A binder for this site on ArcR, a probable transcriptional regulator from Halobacterium salinarum, has to cover a largely helical surface where small nonpolar side chains lie among charged ones, many of them glutamates. The chemical problem is to bury the former without leaving the latter deprived of both water and partners.

Target sequence: MDPEAANNGEPRRITSVLNAVEIIDAIKEHRGITLQELTTELDLTKATIHTYMATLRQVGIVEQDGDGTYQLGDWFVPVSNYARNSTDLYRLGREEIDKLATQTRHTAHLVTESDGRQIVLYESMGEESVTTEYHLRMRETPRKLHTSAAGKSILAFLPEGRRETLISEIEFGTESSTPIGSPDALREQLATVRDQGYAINDEEEIHGIRSIGAPIRGRTEDVAGAVSVTAPKTRLQNAEFAGEVPALVMEAANIIEVRLETA

Starting 88-residue minibinder: SDPETLEEIRELFNEATELMQEAHELYQKGDLESVRRLIREMHRLIWRMRELQKRLIEDSGNPELVYQASDLIREMAQIARELIRLVR

Predicted complex (target, then binder):
């Protein structure tokens, strides 16, 4: 991106910082990456990438294995804990997520939105929950909002202009397993979410997995995040999942919402 | 106004208690599909109550009234849990 072209009343962007972030993202996405693989992924010379890596290693952001593979350093662990623990949403919502997981006996999530993507702030496992590759990826990878019940809850309650912008950025008809085939189909689902106060994901993202989500609204037109419960279909029958879980998820979201509004 | 908003919330709670009484009658008749329909109506009432509570917060933010609305929402969620046990 041209730093001068991006100055819409905002400060000039520093390209070297953006490149460093792209390198960090590449390391995370590949779960470790070699210098050669980085030159394939990035529009930077091998010499330039080597200079970035030397700097990132000096400050502890990146480490290199004995075989030359680059990994993210432990520097991120305390930083991410601080960032998460500093949010009002996490501090005021964490206990309600624990309660929800206990009540439903399944996995509960506290989710926020950043730059059109959902971020899991907290996960609590109920007695009957199981750890899946899905749960691991939810904790590590920001995902688009339309792909989950929590994300649809957020998307439905964003201001209309922002919601439409995010919908326009979705590539429908990709190799995604989601049955949402068009912007209009998504808009219909979101209208239902706005009407009933919760969102459903019934095997839409992963076969055999279902979830219910509800929004945590902000004091203005904004949305702070969402609460969700996720379970394998075999562990949660239609009556229970369509019956008590939406009520419990909406209650949890309400408690957190009120705490945010009155904190 | 706050008194009007709280009265609307209380009217929704009264409707929910009437739904619970109706659900018990339908359950005794063995009409479980109608009981499930009433549970979905309860979900709509919970959401309506949350919408009205948000207006209460924005209008005055009176903590006592806001927490009274939250207590009613919690009781409605518990009613939904009890109704589900009828249709298992």
């Amino acid at each position: 991106m041209d730093p001068e072209a991006a100055n819409n009343g905002e400060p000039r962007r520093i390209t070297s910082v953006l490149n460093a972030v792209e390198i960090i993202d590449a390391i995370k996405e590949h779960r470790g990456i070699t210098l050669q693989e980085l030159t394939t992924e990035l529009d930077l010379t091998k010499a330039t990438i080597h200079t970035y890596m030397a700097t990132l290693r000096q400050v502890g952001i990146v480490e290199q294995d004995g075989d030359g593979t680059y990994q993210l350093g432990d520097w991120f662990v305390p930083v991410s804990n601080y960032a998460r623990n500093s949010t009002d949403l996490y501090r005021l919502g964490r206990e309600e997520i624990d309660k929800l997981a206990t009540q439903t006996r399944h996995t509960a999530h506290l989710v926020t939105e950043s730059d059109g993507r959902q971020i899991v702030l907290y996960e609590s496992m109920g007695e009957e929950s199981v750890t899946t590759e899905y749960h691991l990826r939810m904790r590590e990878t920001p995902r688009k909002l339309h792909t989950s019940a929590a994300g649809k809850s957020i998307l439905a309650f964003l201001p209309e202009g922002r919601r439409e912008t995010l919908i326009s950025e979705i590539e429908f008809g990709t190799e995604s397993s989601t049955p949402i085939g068009s912007p209009d189909a998504l808009r219909e689902q979101l209208a239902t979410v706005r009407d009933q106060g919760y969102a459903i994901n019934d095997e839409e993202e992963i076969h055999g997995i279902r979830s219910i989500g509800a929004p945590i609204r902000g004091r203005t037109e904004d949305v702070a995040g969402a609460v969700s419960v996720t379970a394998p279909k075999t562990r949660l029958q239609n009556a229970e999942f369509a019956g008590e879980v939406p009520a419990l998820v909406m209650e949890a979201a309400n408690i957190i919402e009120v705490r945010l509004e009155t904190a | 106004s706050d008194p009007e908003t709280l009265e609307e919330i209380r009217e929704l709670f009264n409707e929910a208690t009437e739904l619970m009484q109706e659900a018990h009658e339908l359950y005794q008749k063995g009409d479980l599909e109608s009981v499930r329909r009433l549970i979905r109506e309860m979900h709509r009432l919970i959401w309506r109550m949350r919408e009205l509570q948000k207006r209460l917060i924005e209008d005055s933010g009176n903590p006592e009234l806001v927490y009274q609305a939250s207590d009613l929402i919690r009781e409605m969620a518990q009613i939904a849990r009890e109704l589900i046990r009828l249709v298992r």

All structures were computed, and every effect described reflects a prediction about the interface, not a measurement.

## Round 1: H43→M

For binding to the target, H43→M was predicted to be strongly detrimental. On the binder's second helix, H43 had rested against target Y198, P246, A247 and M250 and hydrogen-bonded to the G243 backbone. Methionine lacks that hydrogen-bond donor and has a more flexible shape, but the variant could not be placed reliably, so the cause remained open.

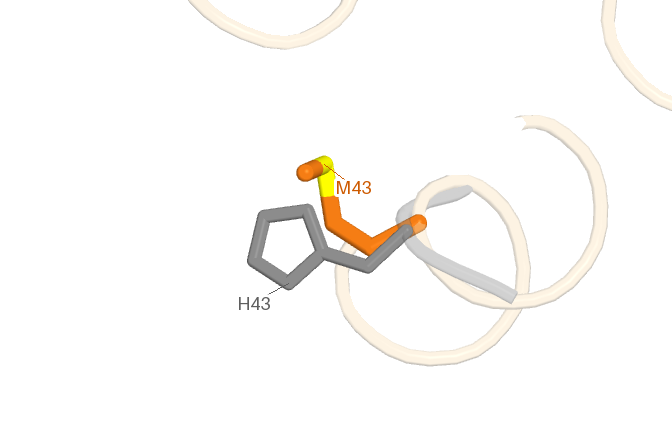
H43→M, with the old binder laid onto the new pose, the old side chain gray and the new one orange; target residues, otherwise blue, are too distant to be drawn. Each close-up shows one of several predicted models, with close polar atoms joined by dashes; a bond that most other predictions lack is treated as absent in the text.

## Round 2: Q53→W

Once Q53→W was introduced, the modelled interaction weakened sharply. Q53, also on helix 2, had only grazed target N254 and V258. No dependable complex emerged with tryptophan, suggesting that there was too little room for an indole ring.

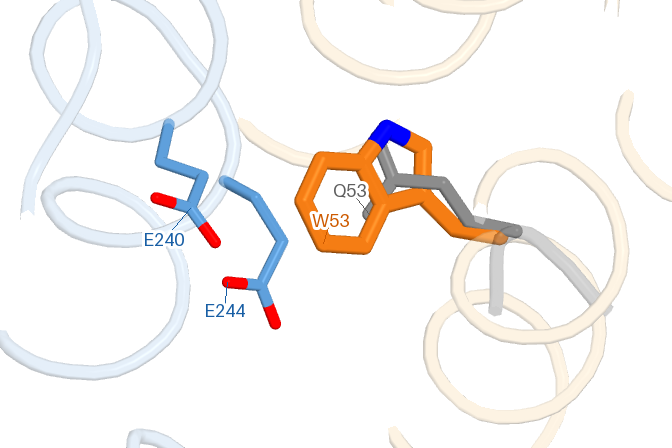
Q53→W, with the old binder laid onto the new pose, beside target E240 and E244.

## Round 3: Q53→V

Q53→V likely favored complex formation, by a large predicted margin. Valine stayed in glancing contact with target N254 and V258, but nearby packing shifted: binder R50 reached target M250, binder I57 reached V258, and binder I73 reached E251. Binder K54 lost its salt bridge to target E261, and binder Y67 left V258. A compact nonpolar residue may have let the helices settle better against the target. This variant became the baseline.

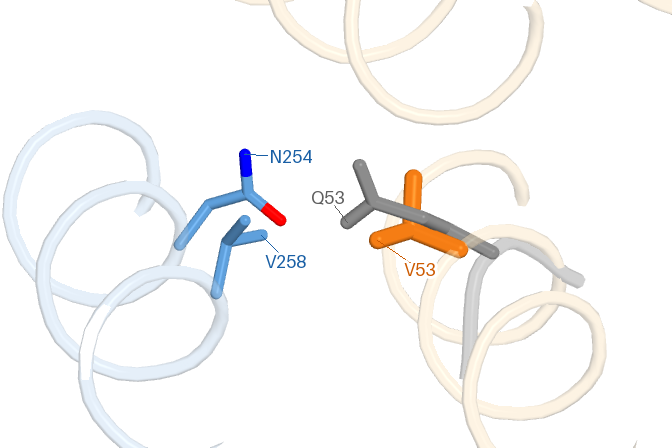
Q53→V beside target N254 and V258.

## Round 4: K54→T

When it came to K54→T, predicted binding got much worse. From helix 2, lysine had lain along target R217 and hydrogen-bonded to the G218 backbone. Threonine was probably too short to reach this loop, and the binder's position became uncertain.

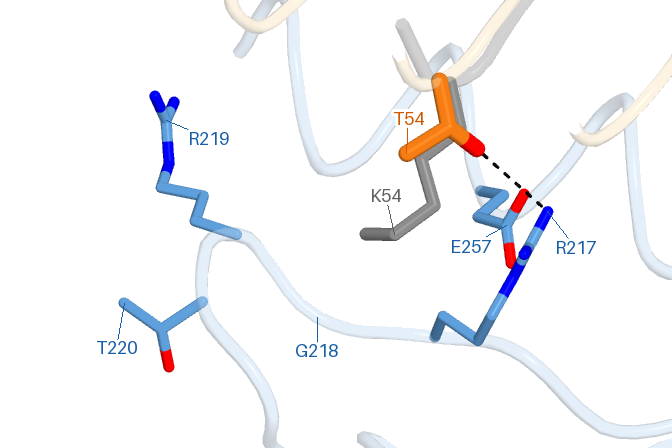
K54→T with target R217, G218, R219, T220 and E257.

## Round 5: R50→H

For computed binding, R50→H was highly detrimental. R50, on helix 2, had formed a salt bridge with target E257, hydrogen-bonded to the P215 backbone and lain across M250, A253 and N254. Histidine, shorter and mostly uncharged, presumably could not span these partners, and no credible binding mode was found.

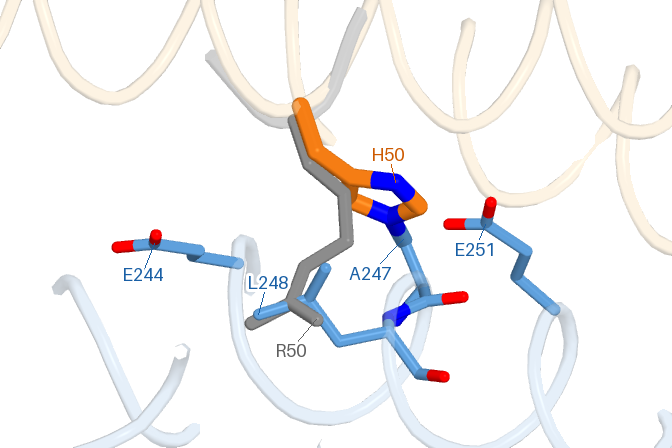
R50→H, with the old binder superimposed on the new pose, near target E244, A247, L248 and E251.

## Round 6: A77→D

With A77→D in place, the predicted interaction weakened greatly. A77, on the binder's third helix, had nestled against target A247 and E251. Aspartate would bring a poorly hydrated carboxylate close to that glutamate, which may explain why the variant had no well-defined placement.

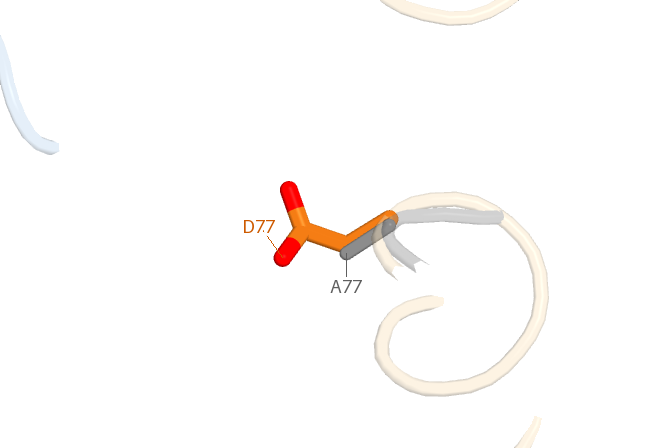
A77→D, with the old binder laid onto the new pose and no target residue near enough to draw.

## Round 7: I73→E

I73→E likely disfavored complex formation, and the computed penalty was large. I73, one turn from A77 on helix 3, had covered target E251 and N254. The variant could not be positioned with confidence; repulsion from E251 was again a plausible cause.

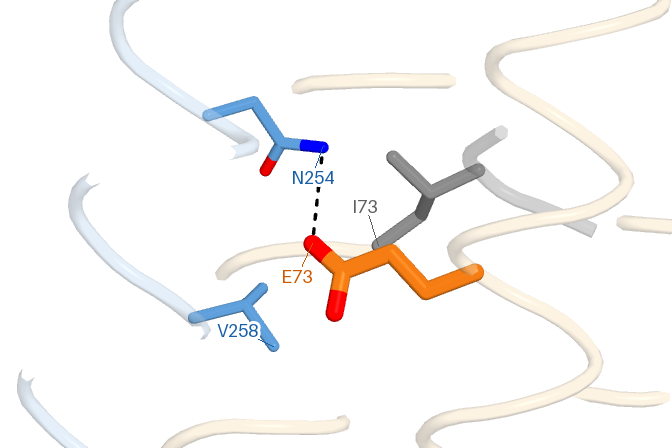
I73→E, with the old binder overlaid on the new pose, near target N254 and V258.

## Round 8: K54→R

In the case of K54→R, predicted binding got better. Arginine kept the contact with target R217 and the hydrogen bond to the G218 backbone, and added a salt bridge to E257. That pairing, made by the longer side chain, apparently outweighed the nearby like charge of R217. R54 joined V53 in the baseline.

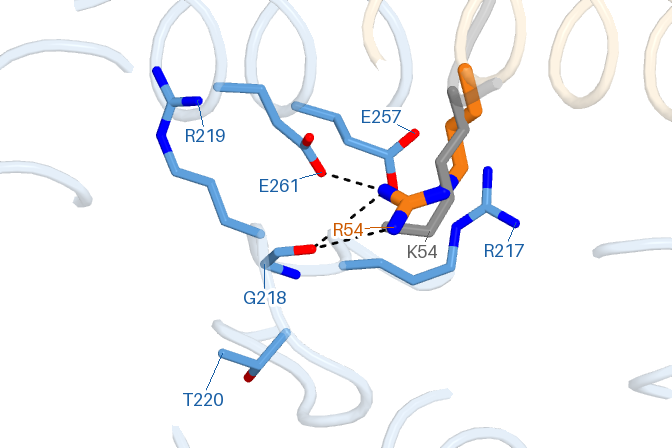
K54→R with target R217, G218, E257 and E261.

## Round 9: H43→Y and R81→N

For modelled binding, H43→Y together with R81→N was severely detrimental. H43 had hydrogen-bonded to the backbone of target A242 and G243, while R81, on helix 3, had touched target L248 and paired with E244. Tyrosine may have been too large, and asparagine gave up both charge and reach. No reliable complex resulted, and neither substitution could be blamed individually.

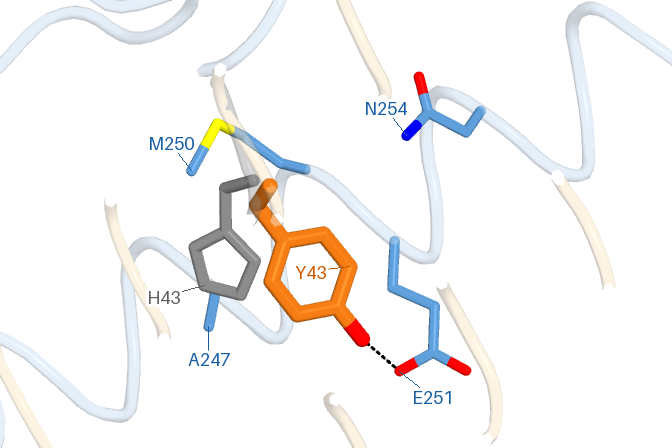
H43→Y, with the old binder laid onto the new pose, near target A247, M250, E251 and N254.

## Round 10: W47→Q and I84→F

Once W47→Q and I84→F were introduced, the computed interaction weakened markedly. On helix 2, W47 had contacted target F157, Q196, G197 and R217 and hydrogen-bonded to the R194 and D195 backbone; glutamine retained only Q196 and G197. On helix 3, F84 kept isoleucine's contacts with target A239, G243 and E244 and added E240.

Elsewhere, binder R54 lost its hydrogen bond to target G218, while binder R44 gained a salt bridge to target D195. Loss of the broad indole surface seemed the likeliest cause, although it was not tested alone.

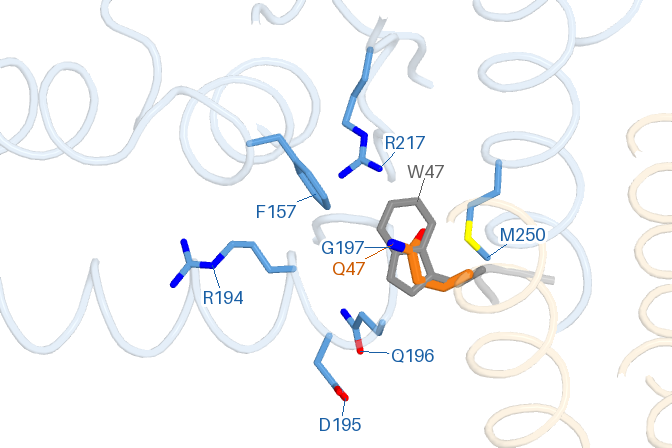
W47→Q with target F157, R194, D195, Q196, G197 and R217.

## Round 11: H43→L and I84→T

Together, H43→L and I84→T likely favored complex formation, according to the prediction. Leucine gave up histidine's backbone hydrogen bonds and its contact with target G243, but kept Y198, P246 and A247 and picked up M250. T84 also left G243, stayed against target A239 and E244, reached E240 and hydrogen-bonded to the E244 backbone.

Branched leucine plausibly suited its nonpolar patch, and threonine its more polar surroundings, but their contributions were not separated. The contacts did not explain why leucine was accepted when methionine had not been. Both substitutions entered the baseline.

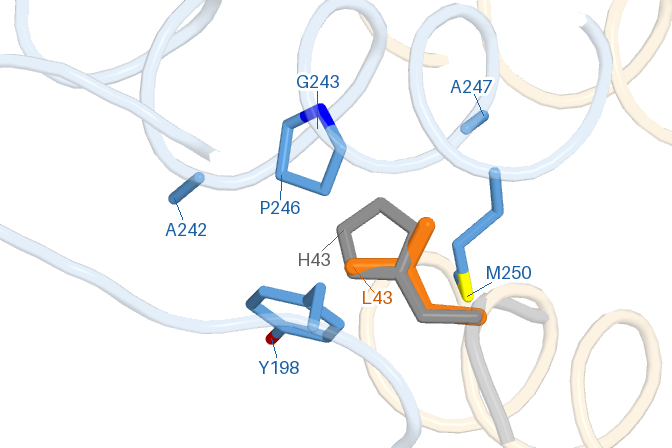
H43→L with target Y198, A242, G243, P246, A247 and M250.

## Round 12: W47→E and V53→F

As for W47→E with V53→F, expected binding got far worse. Glutamate replaced the ring that had lain against target F157 and R217, and phenylalanine put bulk where valine had just brushed target N254 and V258. The complex was no longer convincingly modelled. Either substitution could have been responsible, given rounds 2 and 10.

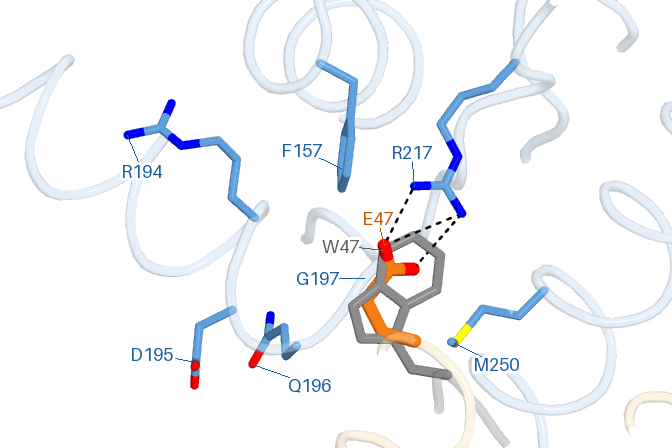
W47→E with target F157, R194, D195, Q196, G197 and R217.

## Round 13: R88→H

For predicted binding, R88→H was essentially neutral. The binder's last residue still touched target E240 but lost its salt bridge to it, while binder R81 exchanged target L248 for Q103. An ion pair at a presumably mobile chain end may have contributed little. The baseline kept R88.

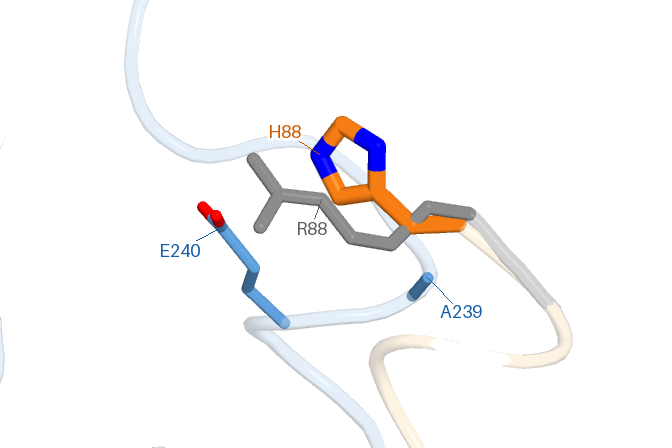
R88→H beside target A239 and E240.

## Round 14: I73→T

Once I73→T was introduced, the modelled interaction persisted almost unaltered. Threonine stayed against target N254 but withdrew from E251, which gained a salt bridge with binder R74. Binder I57 also met target V258, and binder Y67 left target I255. Set beside round 7, this suggested that the position tolerated a small polar group better than a longer, acidic one. The baseline kept I73.

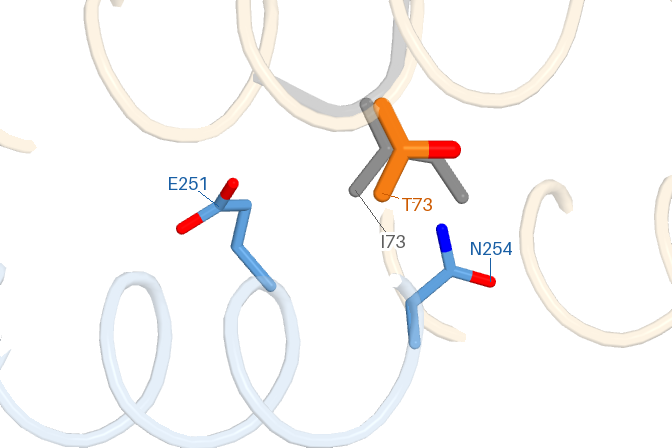
I73→T beside target E251 and N254.

## Final design and preferences of the site

The best design of the series carried H43→L, Q53→V, K54→R and I84→T. Its interface was modelled with confidence, and its predicted binding was far better than that of the starting design.

Final sequence: SDPETLEEIRELFNEATELMQEAHELYQKGDLESVRRLIREMLRLIWRMRELVRRLIEDSGNPELVYQASDLIREMAQIARELTRLVR

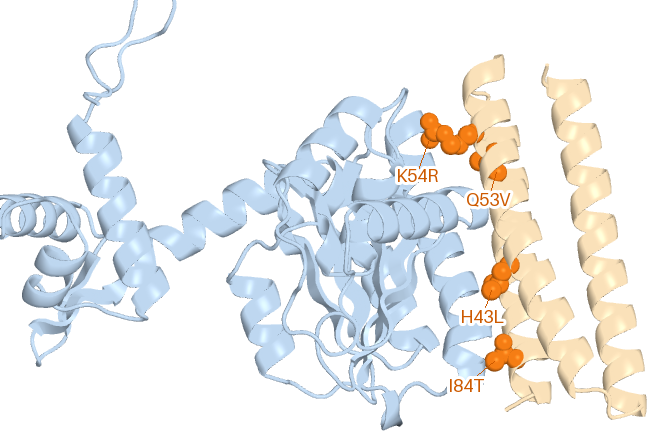
The whole final complex, with the target pale blue, the binder pale orange and side chains that differ from the start as orange spheres.

On binder helix 2, the predictions favored tryptophan at 47 against target F157 and R217, and long, basic arginines at 50 and 54, each reaching both target E257 and the target backbone. They also favored compact valine at 53, and leucine at 43 on the nonpolar patch around target P246, when combined with threonine at 84.

On helix 3, they favored small alanine at 77 and uncharged isoleucine or threonine at 73, while terminal position 88 accepted arginine or histidine. Binder R81 remained against target E244 but was never varied alone.

The predictions argued against acidic residues at 73 and 77, aromatic bulk at 53, shorter side chains at 50 and 54, and methionine at 43. Replacing W47 or placing tyrosine at 43 also appeared unfavorable, although that evidence came only from paired substitutions.